# Editing a nanobody against the C-terminal domain of YjiA

A site built from both helix and strand poses a mixed chemical problem: a binder must cover hydrophobic side chains, satisfy backbone hydrogen bonds and accommodate nearby charges. Here that site lies on the CobW C-terminal domain of the Escherichia coli zinc chaperone YjiA, and the binder is a nanobody.

Target sequence: ISSIVVELDYPVDISEVSRVMENLLLESADKLLRYKGMLWIDGEPNRLLFQGVQRLYSADWDRPWGDEKPHSTMVFIGIQLPEEEIRAAFAG

Starting nanobody: EVQLLESGGGEVQPGGSLRLSCAASGFSFRVAIVSWYRQAPGKQREWVSTIGLFGSPRYAESVKGRFTISRDNAKNTLYLQMSSLRAEDTAVYYCAKLLVVNIDDNEPVSEADYWGQGTLVTVKP

This is the structural model for those sequences.
């Protein structure tokens, strides 16, 4: 069992996140035991949260950034995860 | 507050088409997991279609190929384009905001968080 933490210090595009997560889930869901993300989405004042277990996920907006410095953090926990592919998929 | 307001229902002949709309407010529509359901007279409410955050739209087998779900994020509006309508499509159609979905399944995993008021579609001979 391994864990991967991805941190990004730039705003991300929601359409890109959607595409990356769909590909990851369709290809590796059996290896993804748990995942969770808090995202800084371009053009949005609120934090986007998503979390899931294998193929099940939920997402919703969280509180606004307010005076906090925005950033994104994603955690993937699983078995023999493709770390470089995951990190490259979120490379800006 | 979350609001979902359906419109576009009416009477139509078999084989006809209708486009349903659901105006959404009170939440960030762009990332929401939104869905259509329907309830025929005397039957339980059944899932029709979902657009989630991740991936392509999903459809119940009974409507696949005839119905198309879409959304316009600029207008905060969810649509259901219905074509090749049949008598068994007669139902009150509801818009819903969901909490948890399975990316593979054509059905939502959990109950809808919020529901609209519904719009009636009647397909007549």
């Amino acid at each position: 069992i391994s864990s991967i933490v991805v941190e990004l210090d730039y705003p991300v595009d929601i359409s890109e996140v959607s595409r990356v997560m769909e590909n990851l889930l369709l290809e590796s869901a059996d290896k993804l035991l748990r995942y969770k993300g808090m995202l800084w989405i371009d053009g949005e004042p609120n934090r986007l949260l998503f979390q899931g277990v294998q193929r099940l996920y939920s997402a919703d907006w969280d509180r606004p950034w307010g005076d906090e410095k925005p950033h994104s953090t994603m955690v993937f926990i699983g078995i023999q995860l493709p770390e470089e592919e995951i990190r490259a998929a979120f490379a800006g | 507050e979350v609001q979902l307001l359906e419109s576009g229902g009416g009477e139509v002949q078999p084989g006809g088409s209708l486009r349903l709309s659901c105006a959404a407010s009170g939440f960030s529509f762009r990332v929401a997991i939104v869905s259509w359901y329907r309830q025929a007279p005397g039957k339980q409410r059944e899932w029709v279609s979902t657009i989630g955050l991740f991936g392509s739209p999903r459809y119940a087998e009974s409507v696949k190929g005839r119905f198309t779900i879409s959304r316009d994020n600029a207008k905060n509006t969810l649509y259901l384009q219905m074509s090749s309508l049949r008598a068994e499509d007669t139902a009150v159609y509801y818009c819903a905001k969901l909490l948890v979905v399975n990316i593979d399944d054509n059905e939502p995993v959990s109950e809808a968080d919020y529901w609209g008021q519904g719009t009636l579609v009647t397909v007549k001979p």

All structures and effects on binding described here come from computation rather than experiment. Numbering is sequential along each chain and follows no antibody scheme. Residues belong to the nanobody unless labelled as the target's. Each mutant is made from, and compared with, the working design, meaning the best one so far.

## R30S+N102L+E107P

R30S+N102L+E107P probably destabilizes the predicted complex, so the starting design stays. In CDR1, Ser30 trades arginine's salt bridge with target Glu44 for a hydrogen bond to target Trp61. In CDR3, Leu102 keeps contact with target Leu56 and adds target Arg55, while position 107 has no steady partner before or after. No single edit can be blamed.

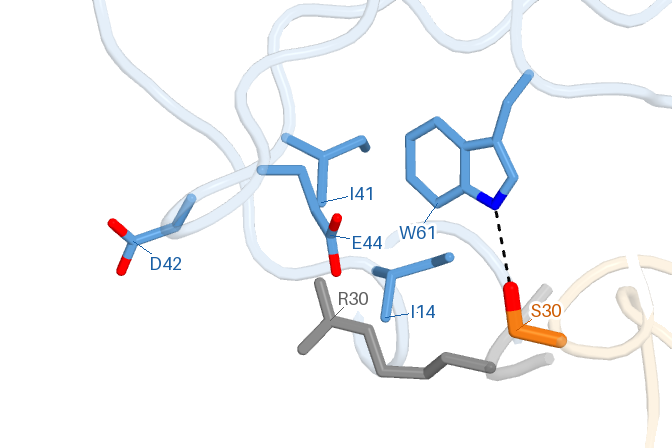
R30S near target Ile14, Glu44 and Trp61, with the old side chain gray, the new one orange and target residues blue. Throughout, dashed lines are the polar contacts of just the one model drawn; the text follows the consensus of the predictions, so the two can differ.

## L99P+V101G

L99P+V101G is predicted to stabilize the complex and becomes the working design. CDR3 position 99 only grazes the target as either residue. Gly101 gives up valine's packing against target Tyr57 but retains their backbone-to-backbone hydrogen bond. Elsewhere, Ser56 gains a hydrogen bond to target Glu22, and Ile103 reaches target Leu26. Rigid proline and flexible glycine may together let the loop settle differently.

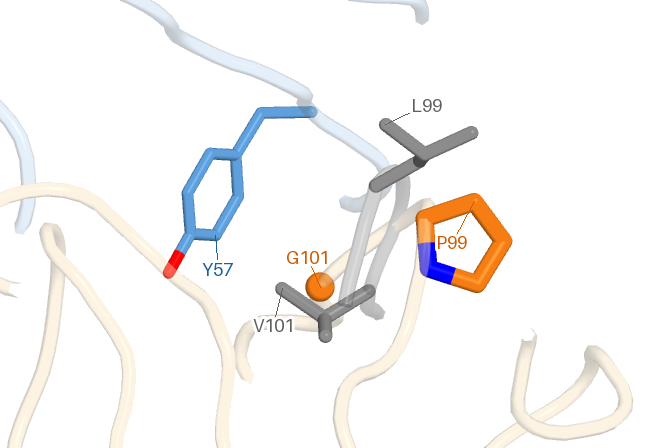
L99P+V101G with target Tyr57.

## P99Q

P99Q leaves predicted stability about the same, and proline stays. Glutamine brushes target Tyr57 and Ser58 as proline does, along with target Ala59. Such marginal contact suggests that this side chain contributes little directly.

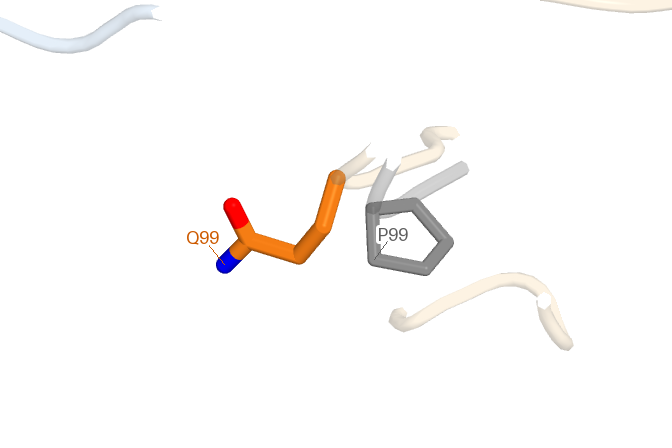
P99Q, with no target residue close enough to draw.

## D104Y

With D104Y, the modelled complex is about as stable as before, so the edit is dropped. Asp104 in CDR3 merely skims target Arg55, whereas tyrosine rests against target Leu25, Leu26, Ala29 and Arg55 and hydrogen-bonds to both leucine backbones. Losses elsewhere, including Ile103's contact with target Leu26, may offset these gains.

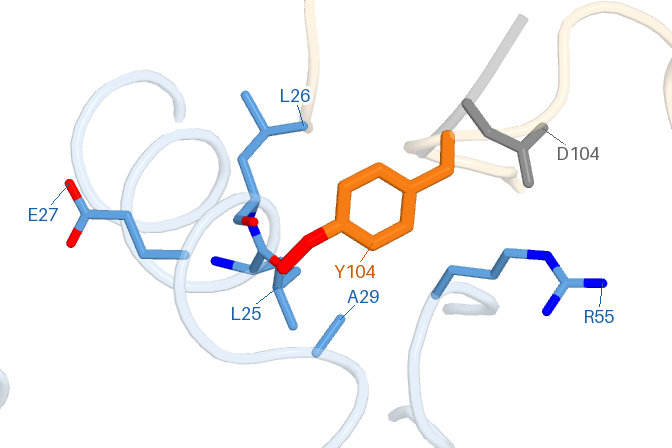
D104Y with target Leu25, Leu26, Ala29 and Arg55.

## V100F+G101I

V100F+G101I is predicted to destabilize the complex and is discarded. Phe100 extends valine's contact with target Leu56 to target Tyr57 and Ser58, and Ile101 adds packing against that tyrosine. Meanwhile, CDR1 loses contacts with target Ile14, Leu48 and Trp61. Extra CDR3 bulk along the strand may shift the nanobody at another loop's expense.

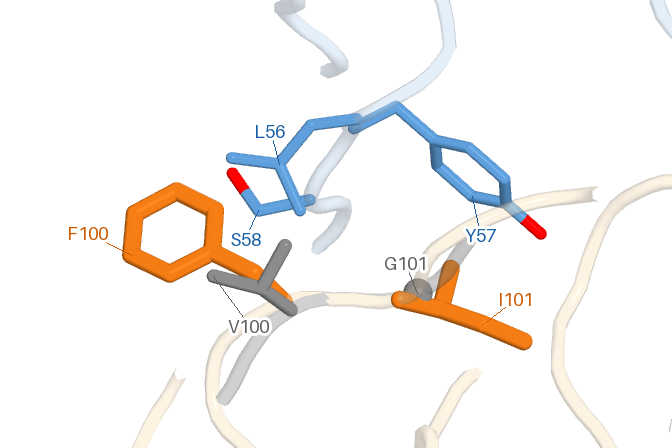
V100F+G101I with target Leu56, Tyr57 and Ser58.

## S56N

S56N has no clear effect on computed stability, and serine remains. This CDR2 residue hydrogen-bonds to target Glu22, on a helix, in both versions. Asparagine loses serine's additional backbone hydrogen bond but lies against the glutamate, apparently an even exchange.

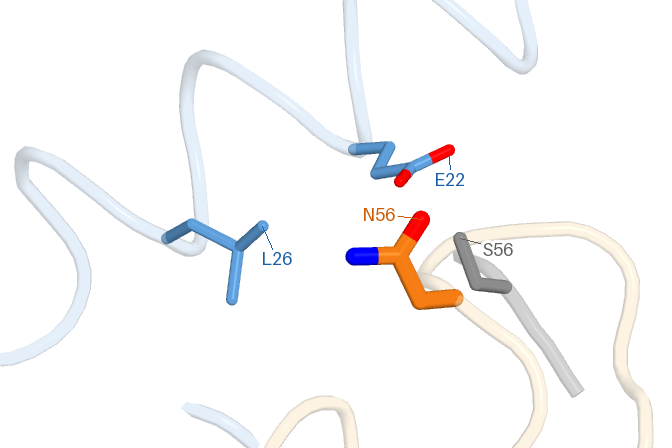
S56N with target Glu22 and Leu26.

## R30E+V31D

R30E+V31D is predicted to destabilize the complex greatly and is rejected. In the working design, Arg30 pairs with target Glu44, and Val31 sits against target Leu48, Asp60 and Trp61. The mutant cannot be placed reliably, so its contacts are unknown. Repulsion from the two target carboxylates and loss of valine's hydrophobic packing are plausible causes.

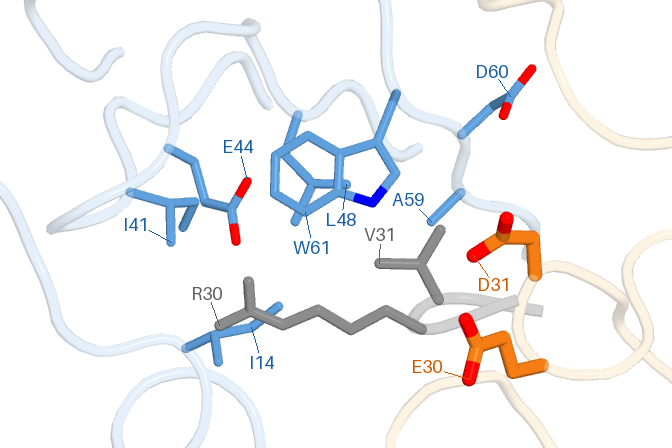
R30E+V31D with target Glu44, Leu48, Asp60 and Trp61.

## R58N+I103M

The prediction for R58N+I103M is a destabilized complex, so neither edit is kept. Asn58 in CDR2 loses arginine's faint contact with target Glu22. Met103 preserves the backbone hydrogen bond with target Arg55 and packing against target Leu25 and Tyr57, but exchanges target Leu26 for target Tyr35. The longer, more flexible chain may fit less well, though the edits are not separated.

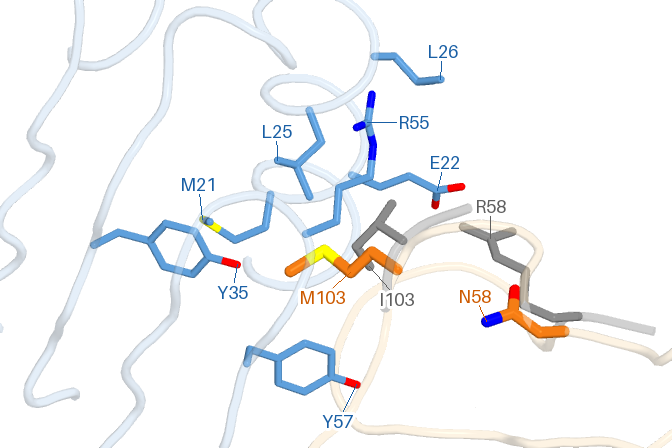
R58N+I103M with target Glu22, Leu25, Leu26, Tyr35 and Tyr57.

## R30S+G55N+V109D

R30S+G55N+V109D is predicted to stabilize the complex, and all three edits enter the working design. Ser30 again replaces the salt bridge to target Glu44 with a hydrogen bond to target Trp61. In CDR2, where Gly55 hardly meets the target, Asn55 lies against target Tyr57 and hydrogen-bonds to it. Asp109 in CDR3 largely surrenders valine's contact with target Leu56. Asn55 is an appealing explanation, but no mutant isolates it.

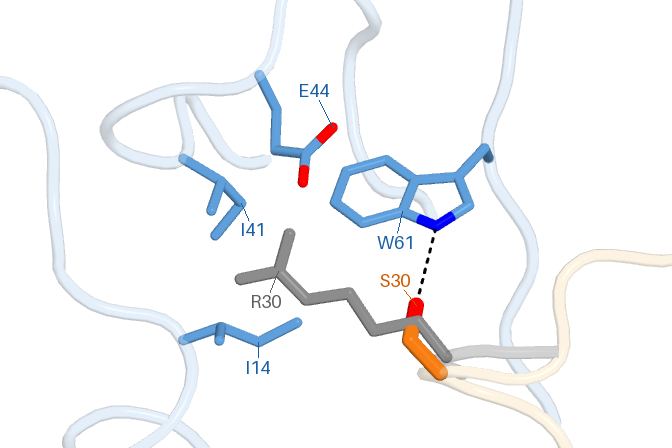
R30S with target Ile14, Ile41, Glu44 and Trp61.

## S56H+I103M

A large destabilization is predicted for S56H+I103M, which is set aside. His56 keeps the hydrogen bonds to target Glu22 and adds packing there and against target Leu26. Met103 gains target Glu22 but leaves target Tyr57, while Phe54 loses target Leu25. Two larger side chains may be crowding the same helix.

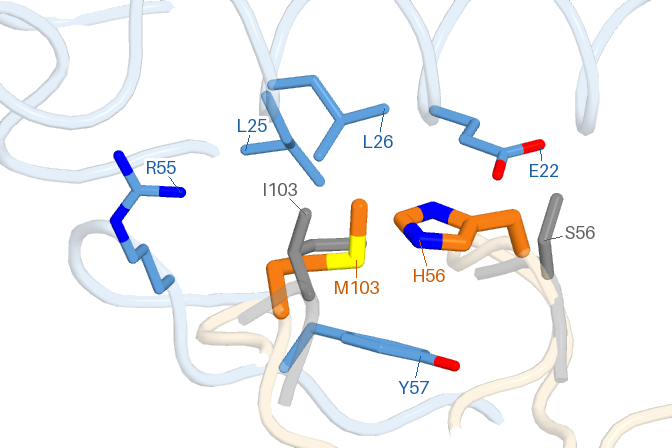
S56H+I103M with target Glu22, Leu25, Leu26, Arg55 and Tyr57.

## G52Y

G52Y is predicted to destabilize the complex severely, so glycine stays. Either residue at this CDR2 position only grazes target Tyr57, so direct contacts do not explain the result. However, Ile33 loses target Tyr57 and Leu53 loses target Ile14, suggesting that the ring displaces its neighbours.

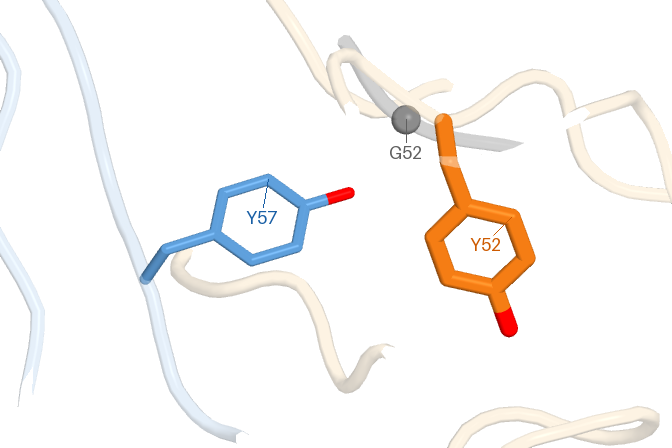
G52Y with target Tyr57.

## G52M+N55L

G52M+N55L destabilizes the modelled complex and is not carried forward. Met52 presses against target Tyr57, which Ile33 again loses. Leu55 touches target Glu22 and Tyr57 but cannot supply asparagine's side-chain hydrogen bond. Crowding at position 52, the missing bond, or both could be responsible.

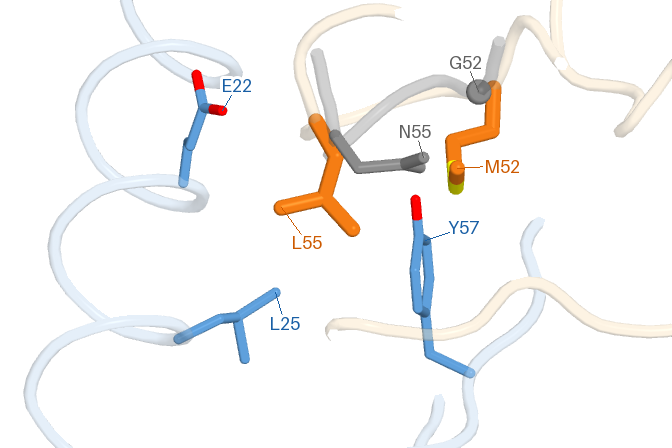
G52M+N55L with target Glu22, Leu25 and Tyr57.

## I103V

I103V is predicted to stabilize the complex and joins the working design. Valine, one carbon smaller, keeps the packing against target Leu25, Leu26 and Tyr57. It no longer leans on target Arg55, although their backbone hydrogen bond persists, and Val31 gains target Ala59. Because this edit stands alone, it earns the credit: a compact, branched side chain seems to fit this hydrophobic patch more easily.

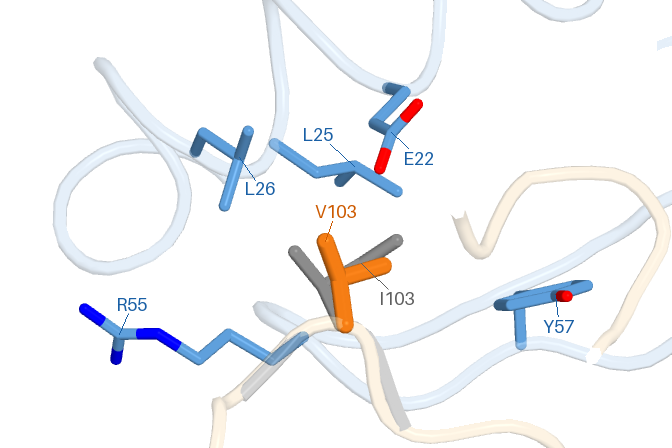
I103V with target Leu25, Leu26, Arg55 and Tyr57.

## R58Q

Predicted stability is essentially unchanged by R58Q, and arginine is retained. Arg58 now forms a salt bridge with target Glu22, whereas glutamine finds no lasting partner. The bridge appears dispensable, perhaps because water competes well for both charges.

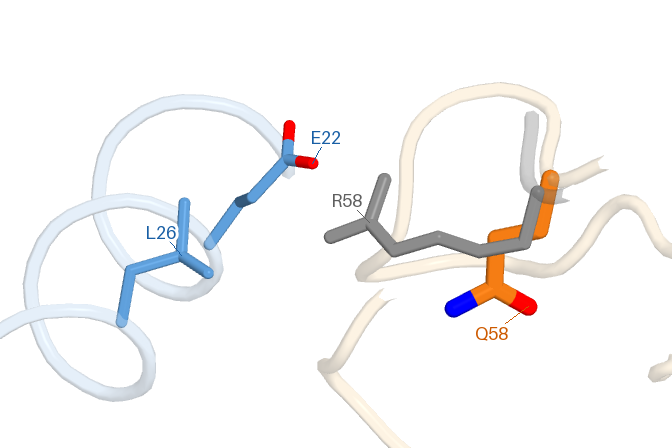
R58Q with target Glu22 and Leu26.

## E111D

E111D is predicted to be about neutral for the complex and is not adopted. Neither acid at this CDR3 position contacts the target steadily. Elsewhere, Asp109 gains a salt bridge with target Arg55 while Arg58 loses its bridge with target Glu22, with no evident net benefit.

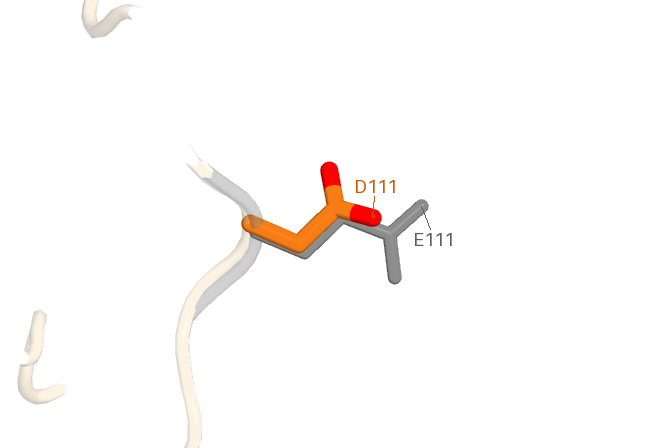
E111D, with no target residue near enough to show.

## S30R+G101V+D104G

S30R+G101V+D104G is predicted to destabilize the complex sharply, leaving the working design unchanged. Arg30 recovers its salt bridge with target Glu44 but loses the bond to target Trp61. Val101 again rests on target Tyr57, and Gly104 forfeits the salt bridge that Asp104 now makes with target Arg55. Asn55 also stops packing against target Tyr57, so valine may compete for that ring, though the three effects cannot be separated.

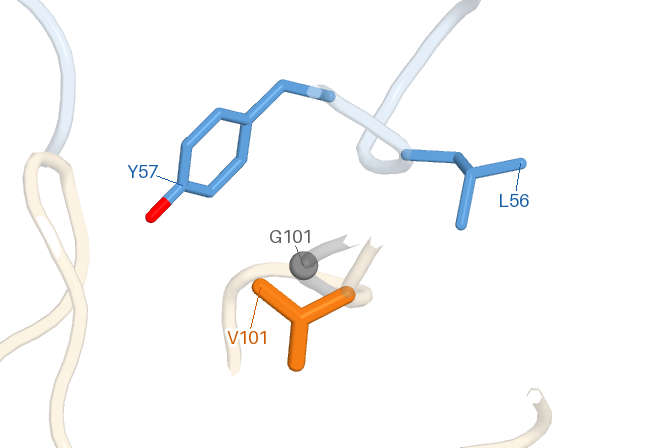
G101V with target Leu56 and Tyr57.

## The final design

The best design carries R30S+G55N+L99P+V101G+I103V+V109D. It is predicted to form a far more stable complex than the starting nanobody, with moderate confidence in the modelled interface.

Final sequence: EVQLLESGGGEVQPGGSLRLSCAASGFSFSVAIVSWYRQAPGKQREWVSTIGLFNSPRYAESVKGRFTISRDNAKNTLYLQMSSLRAEDTAVYYCAKLPVGNVDDNEPDSEADYWGQGTLVTVKP

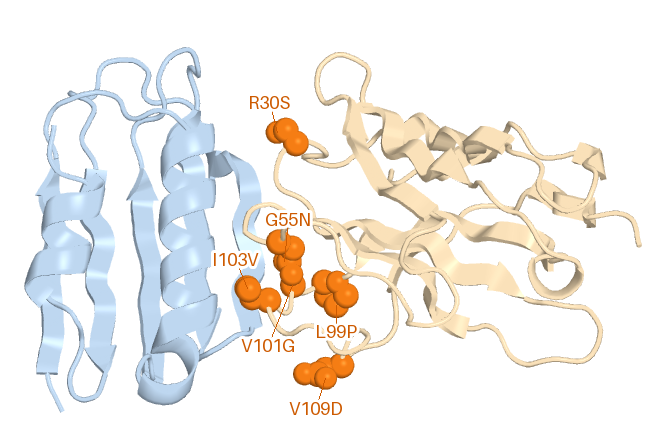
The final complex, with the target pale blue, the nanobody pale orange and side chains that differ from the start as orange spheres.

## What this target wants from a binder

The predictions favor an interface organized around target Tyr57. CDR3 pairs with the target backbone through Gly101 and Val103, with a compact hydrophobic side chain preferred at 103. CDR2 supplies hydrophobic Leu53 and Phe54, neither of which is varied, and hydrogen-bonding side chains at 55 and 56. In CDR1, small, polar Ser30 and nonpolar Val31 meet target Trp61.

The predictions disfavor bulk at position 52. On the weaker evidence of combined edits, they also disfavor acids at 30 and 31, larger residues at 100 and 101, and methionine at 103, especially alongside histidine at 56. Overall, they favor side chains that let all three loops fit together over those that simply add contacts.